# Shaping a minibinder against a Halobacillus DUF3006 protein

An aspartate sits on a strand of the DUF3006 domain-containing protein from Halobacillus, offering a negative charge right beside an arginine. Glutamates lie nearby, and a helix rich in lysine, arginine and leucine completes the site.

The target sequence: MRYTIDRFENGKAVLLEKGNEFNEKLIPIERMPSHAKEGDLVEPADLGHGKDYQVLEQETAERRKQAKEKLEKLKKKNKKK

The starting 73-residue minibinder: QNFLSGKPPFRRIFNIMVERGISREIARLFLERYPGKVRSYMESLRQNHPILTFKERVELLILRFKDEIDELQ

Backbone model:
């Protein structure tokens, strides 16, 4: 099961499940890798030492590129109106 | 009655608007005047463009309501 880190809030990471983004999953920041950032794609992993998620680095990079392209396209549509 | 505590988290929206150069007074007035429209649009973006982060969705919100924000100045 893959999640996107939507934001950090009140000591929690707010995760959105791929395909079910209405529902927020709140995970203490301590359970995320220390380098995790908003926009990262994460997956449950048994890393030990209280870390329950790993960042999917290559998949994150690809997804962020697609997101940036979509954002620019949407911005152009808003400016034309 | 605190508009900053609802869903979506209007406090985060307010902070991002200020980061983007909108004055605190105008950002507050905007969120107070259009809470329903803000809620609906942010929810629509989350459903239709799940690849975008929260901060990216707020950037689109600012563009969508630019005229309304400008009129409060």
């Amino acid at each position: 099961m893959r999640y996107t880190i939507d934001r950090f809030e009140n000591g929690k990471a707010v995760l959105l499940e791929k395909g079910n983004e209405f529902n927020e999953k709140l995970i203490p920041i301590e359970r995320m890798p220390s380098h995790a950032k908003e926009g990262d794609l994460v997956e449950p992993a048994d890393l030990g030492h209280g870390k329950d998620y790993q960042v999917l680095e290559q998949e994150t990079a690809e997804r962020r590129k697609q997101a940036k392209e979509k954002l620019e396209k949407l911005k152009k549509k808003n400016k034309k109106k | 009655q605190n508009f900053l505590s609802g869903k979506p988290p209007f406090r985060r929206i307010f902070n991002i608007m200020v980061e983007r150069g909108i004055s605190r007074e105008i950002a507050r007035l905007f969120l107070e005047r259009y809470p329903g429209k803000v809620r609906s649009y942010m929810e629509s973006l989350r459903q239709n463009h799940p690849i975008l982060t929260f901060k990216e969705r707020v950037e689109l919100l600012i563009l969508r309501f630019k005229d309304e924000i400008d009129e409060l100045q």

That aspartate is target Asp6. The binder faces it with the start of its fourth helix, while the preceding loop and later turns meet the target helix. Each mutant is made from and compared with the template, the best design so far. All structures and outcomes here are computed rather than measured, so they may be mistaken.

## The central loop and its flanking helices

Would you expect Arg57Met to help this binder engage the target? Yes, it is predicted to help, and this mutant becomes the template. Binder Arg57, in the fourth helix, forms a salt bridge with target Asp6, whereas methionine finds no lasting partner. Binder Arg46 takes over that bridge and binder Tyr41 gains a hydrogen bond to target Asn78, so the benefit may be indirect.

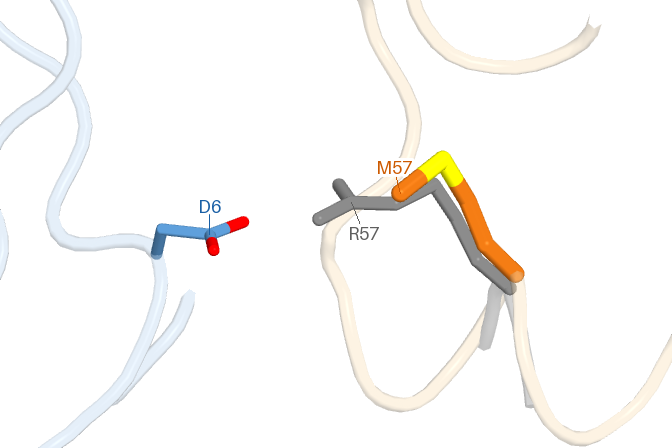
Arg57Met beside target Asp6, with the old side chain gray, the new one orange and target residues blue. Each close-up shows one of several predicted models, with close polar atoms joined by dashes; the text follows the consensus of the predictions, so the two can differ.

Would the Pro50His/Leu52Tyr mutant outcompete the template for the target? No, it is predicted to lose badly. In the template's central loop, Pro50 rests against target Glu21 and Leu52 against target Leu71. The mutant cannot be placed reliably, so its contacts are unknown. Losing proline's rigidity or adding tyrosine's bulk could each unsettle the loop.

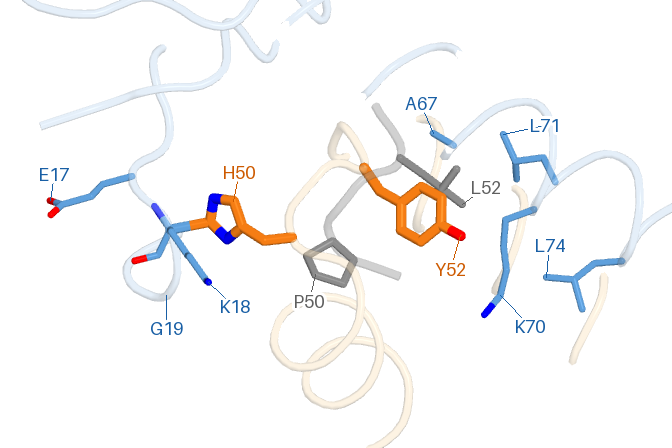
Pro50His/Leu52Tyr with target Glu17, Lys18, Ala67, Lys70, Leu71 and Leu74.

Does Phe3Leu/Tyr41Phe retain less predicted affinity than the template? Yes, far less. Binder position 3 makes no persistent contact either way. In the third helix, Phe41 lacks the hydroxyl that bonds to target Asn78 and only grazes that residue, while binder Ile51 and Glu56 lose their bonds to target Arg64. The hydroxyl is a plausible cause, but neither swap is tested alone.

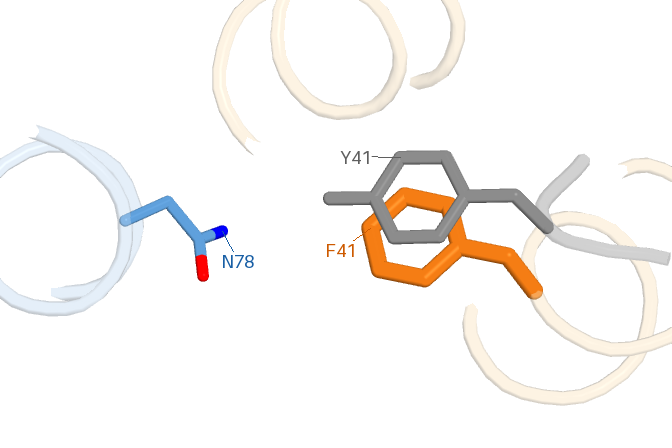
Tyr41Phe beside target Asn78.

Would you expect Arg46Tyr/Thr53Val to help engagement? No, it is predicted to hinder it severely. Binder Arg46, in the third helix, pairs with target Asp6 and lies against Leu16, Glu21 and Phe22; uncharged tyrosine reaches only Glu21. In the loop, Val53 meets target Thr4 and Arg63, where threonine made only glancing contacts. The whole binder shifts, perhaps for want of the arginine's charge.

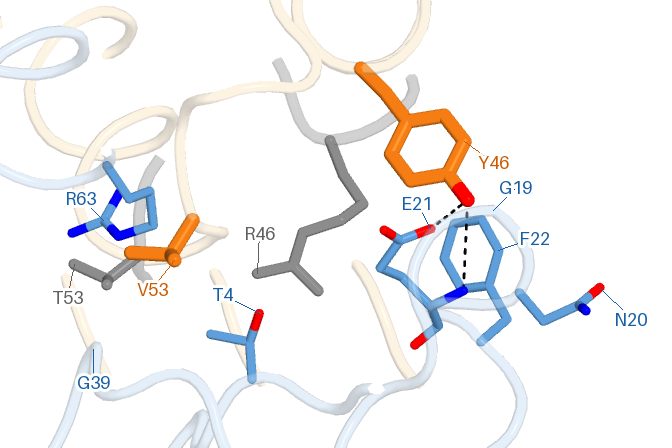
Arg46Tyr/Thr53Val with target Thr4, Glu21, Phe22, Gly39 and Arg63.

## Along the fourth helix

Would Phe54Leu outcompete the template? Plausibly not; the predictions look evenly matched. Both residues lean on target Arg7 and hydrogen-bond to target Asp6 through their backbone, which suggests that the aromatic ring is dispensable. The template keeps Phe54.

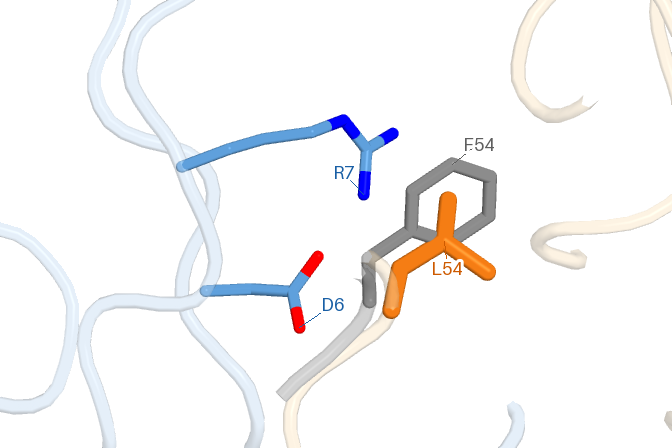
Phe54Leu beside target Asp6 and Arg7.

Does Thr53Ile/Met57Arg retain less predicted affinity than the template? No, it holds more, and both swaps carry forward. Where binder Thr53 only skims the surface, the larger, nonpolar isoleucine settles against target Asp6, Glu38 and Gly39. The restored Arg57 reclaims the Asp6 salt bridge from binder Arg46. Closer packing may explain the gain, especially as removing Arg57 helped earlier, but the swaps could also work together.

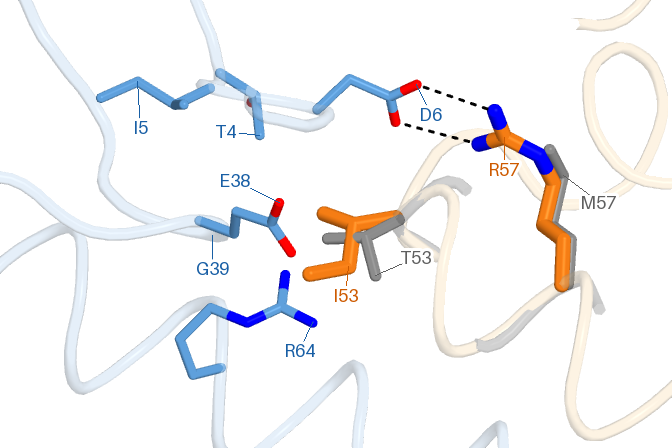
Thr53Ile/Met57Arg with target Thr4, Ile5, Asp6, Glu38, Gly39 and Arg64.

Would you expect Leu63Arg to help the binder engage? No, predicted engagement seems unaffected, and leucine stays. Binder Leu63 touches target Lys75, Asn78 and Lys79, while arginine keeps only Lys75 and brings a like charge close to it. This end of the interface may be exposed enough for water to soften the repulsion.

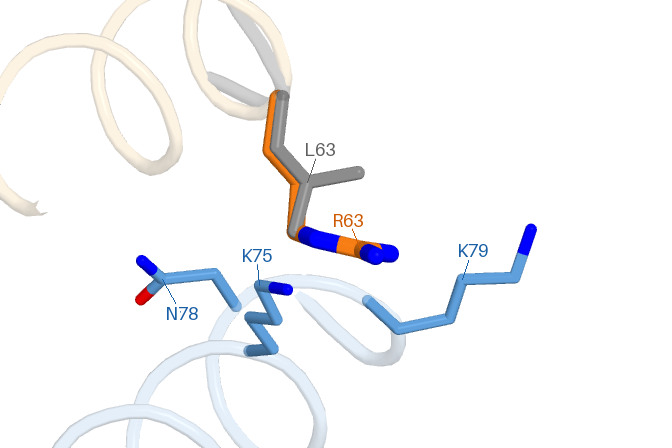
Leu63Arg with target Lys75, Asn78 and Lys79.

Would Phe54Arg outcompete the template? No, it is expected to lose. Arginine forms salt bridges with target Asp6, Glu21 and Glu24, but gives up phenylalanine's packing and backbone bond to Asp6, and puts positive charge beside target Arg7. Salt bridges must repay the cost of stripping water from charged groups, and these apparently do not cover the losses.

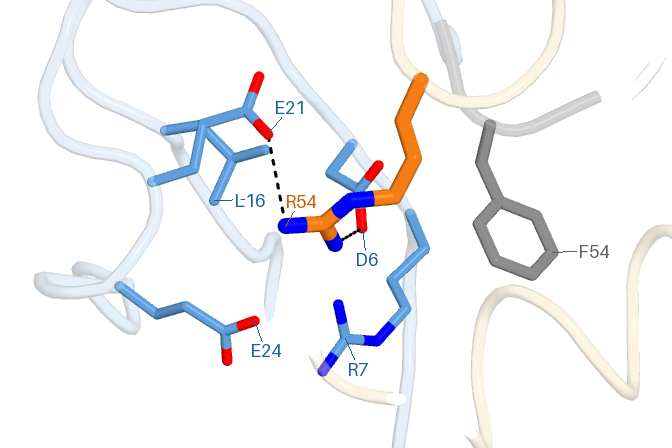
Phe54Arg with target Asp6, Arg7, Leu16, Glu21 and Glu24.

Does Gln1Ser/Phe54Leu retain less computed affinity than the template? No, it holds more and becomes the new template. Neither residue at binder position 1 has a steady partner, and Leu54 preserves the backbone bond to target Asp6 and the contact with Arg7. The contacts do not explain the gain. Phe54Leu alone was neutral, but on an earlier template, so neither swap can claim the credit.

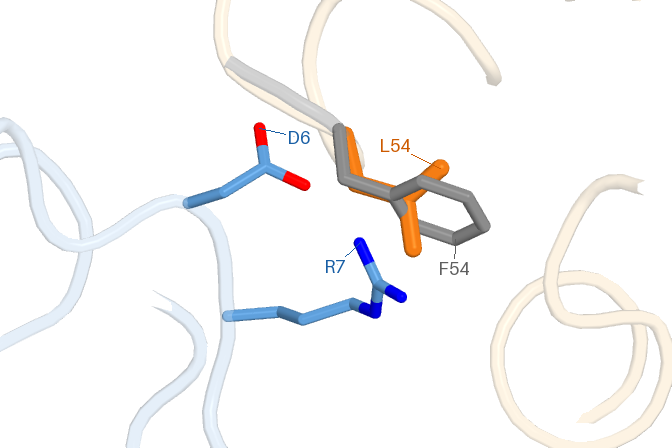
Phe54Leu with target Asp6 and Arg7.

## The central loop and the acidic patch

Would you expect Arg33Lys/Ile51Phe to help engagement? No, the prediction is that it hinders. Binder position 33, in the second helix, has no regular contact before or after. Loop residue Ile51 lies across target Arg63, Gln66, Ala67 and Lys70; phenylalanine keeps the backbone bond to target Arg64 but loses Gln66 and Lys70. A flat ring may fit this helical surface less well than a branched chain.

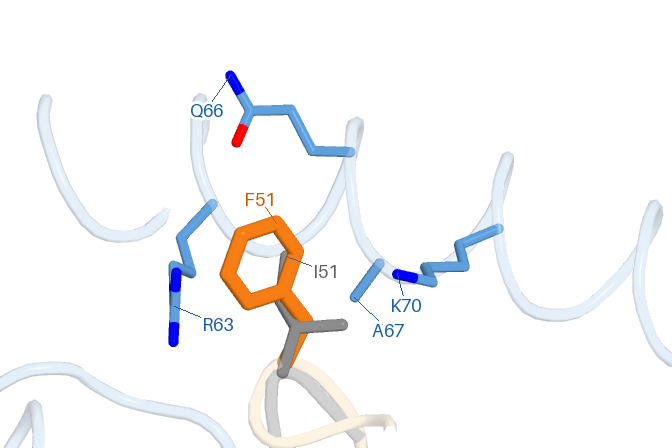
Ile51Phe with target Arg63, Gln66, Ala67 and Lys70.

Would Ile53Trp/Glu56Tyr outcompete the template? No, it is predicted to lose by a wide margin. Binder Ile53 fits against target Asp6, Glu38 and Gly39, while Glu56, in the fourth helix, pairs with target Arg64 and touches Leu71. No dependable arrangement emerges for the mutant. Its large rings may crowd the interface, and tyrosine cannot replace glutamate's charge.

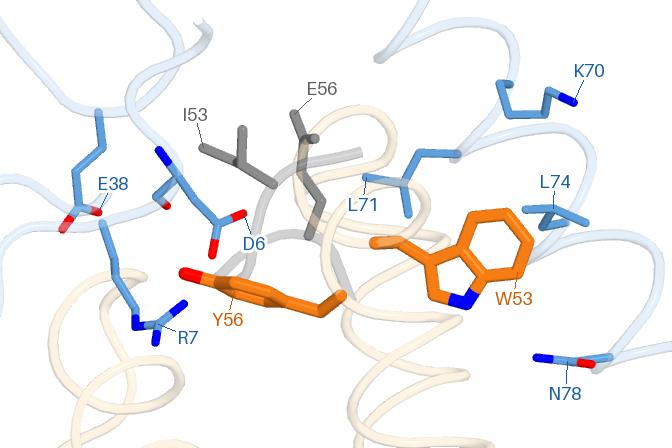
Ile53Trp/Glu56Tyr laid onto the template's pose, with target Asp6, Arg7, Glu38, Lys70, Leu71 and Leu74.

Does Arg46Ala retain less predicted affinity than the template? Yes, much less. Binder Arg46 now forms a salt bridge with target Glu24, hydrogen-bonds to the backbone of Glu21 and Phe22, and rests on Leu16. Alanine scarcely reaches Glu21, and the binder shifts. Because this swap comes alone, it is good evidence that arginine's reach and hydrogen-bonding, positive tip anchor the modelled complex.

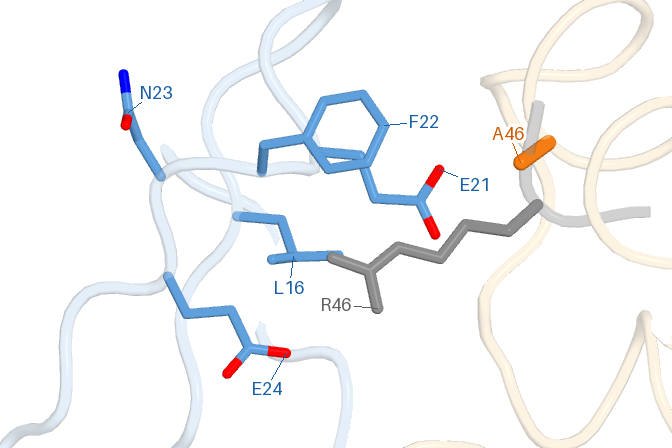
Arg46Ala with target Leu16, Glu21, Phe22, Asn23 and Glu24.

Would you expect Arg46Glu/Leu63Tyr to help the binder engage? No, it is computed to hinder engagement. Glutamate loses the arginine's network and places a negative charge near target Glu21, and the binder again moves. Binder Tyr63 keeps leucine's contact with target Lys75, bonds to its backbone and touches Asn78. Those additions apparently cannot offset the charge reversal.

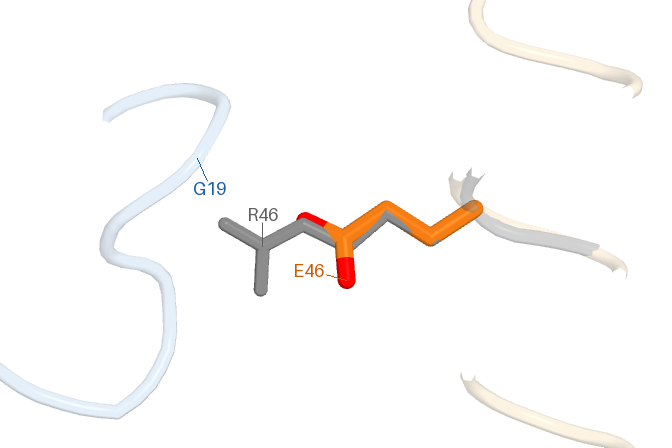
Arg46Glu near target Gly19, with the old binder laid onto the new pose.

## Against the target helix

Would Leu52Met outcompete the template? No, it is predicted to lose. Binder Leu52 sits on target Ala67 and Leu71, whereas methionine leaves Ala67 and stretches over Lys70, Leu71 and Leu74. A broader reach need not be a better fit: the branched leucine may sit more snugly and give up less freedom on binding.

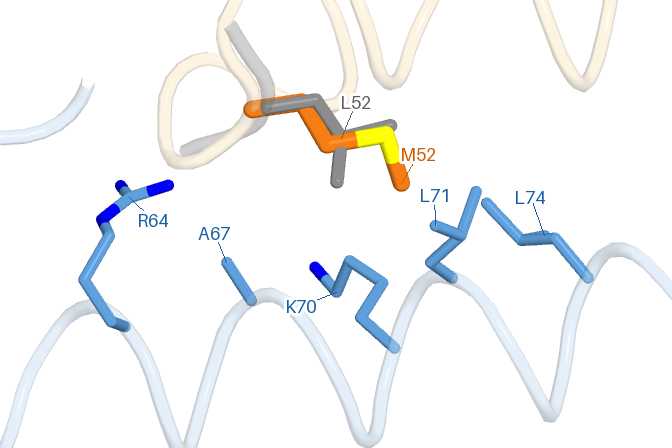
Leu52Met with target Arg64, Ala67, Lys70, Leu71 and Leu74.

Does Ile51Ser/Leu54Arg retain less modelled affinity than the template? Yes, far less. The small serine still touches target Gln66 and Ala67, but loses Arg63, Lys70 and the backbone bond to Arg64. Binder Arg54 again trades its backbone bond for salt bridges to target Asp6, Glu21 and Glu24, close to the like-charged Arg7. The binder shifts, and losing either nonpolar side chain could contribute.

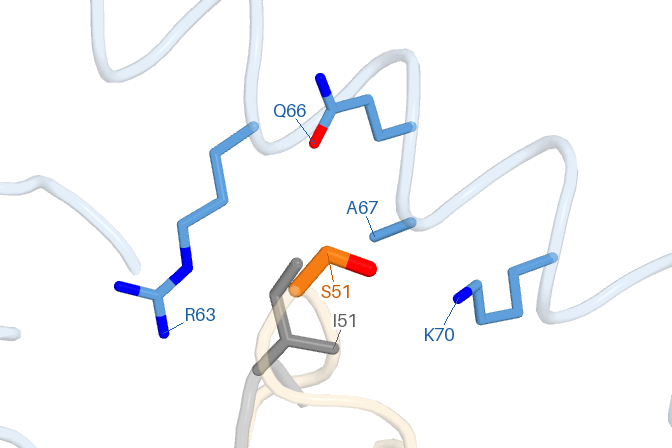
Ile51Ser with target Arg63, Gln66, Ala67 and Lys70.

Would you expect Arg12Phe/Leu60Phe to help engagement? No, it is predicted to hinder it greatly. Binder Arg12, in the first helix, pairs with target Glu38 and bonds to the backbone of Phe8; phenylalanine can do neither and rests on target Glu9. In the fourth helix, Phe60 keeps leucine's contacts with target Leu71 and Leu74 but exchanges Lys75 for Lys70. The lost polar bonds, the added bulk or both may be responsible.

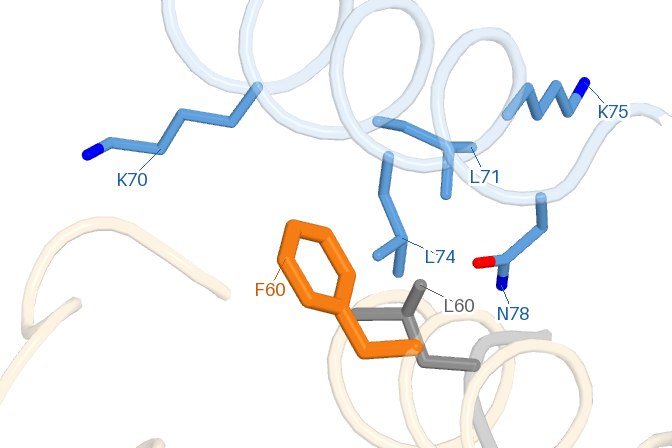
Leu60Phe with target Lys70, Leu71, Leu74, Lys75 and Asn78.

## The whole interface

The best design differs from the start by Gln1Ser/Thr53Ile/Phe54Leu. It is predicted to bind far better than the start, with a confidently modelled interface.

Its sequence: SNFLSGKPPFRRIFNIMVERGISREIARLFLERYPGKVRSYMESLRQNHPILILKERVELLILRFKDEIDELQ

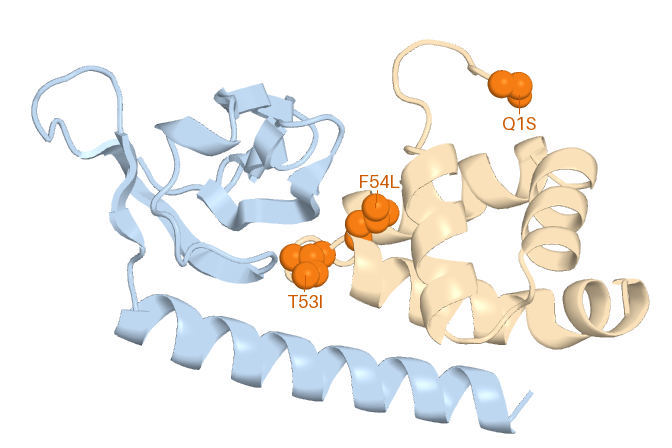
The final complex, with the target pale blue, the binder pale orange and side chains that differ from the start as orange spheres.

At the target's acidic strands and loops, the predictions favor arginine at binder position 46, reaching target Glu24 and the nearby backbone. Less directly, they support binder Arg12 opposite target Glu38. Binder Arg57 pairs with target Asp6 in the best design, although that bridge is not shown to be necessary.

In the center, they favor medium-sized nonpolar side chains: binder Ile51 and Leu52 on the target helix, Ile53 by target Gly39, and leucine or phenylalanine at 54 against target Arg7. Binder Pro50, Tyr41, Glu56 and Leu60 also look worth keeping, though each is changed only alongside another swap. Position 63 accepts either leucine or arginine.

The predictions disfavor replacing binder Arg46, putting arginine at 54 or methionine at 52, and mutants that shrink Ile51 or bring aromatic rings into positions 50 to 53, 56 or 60. Overall, they favor a close-fitting aliphatic center with complementary charges around it.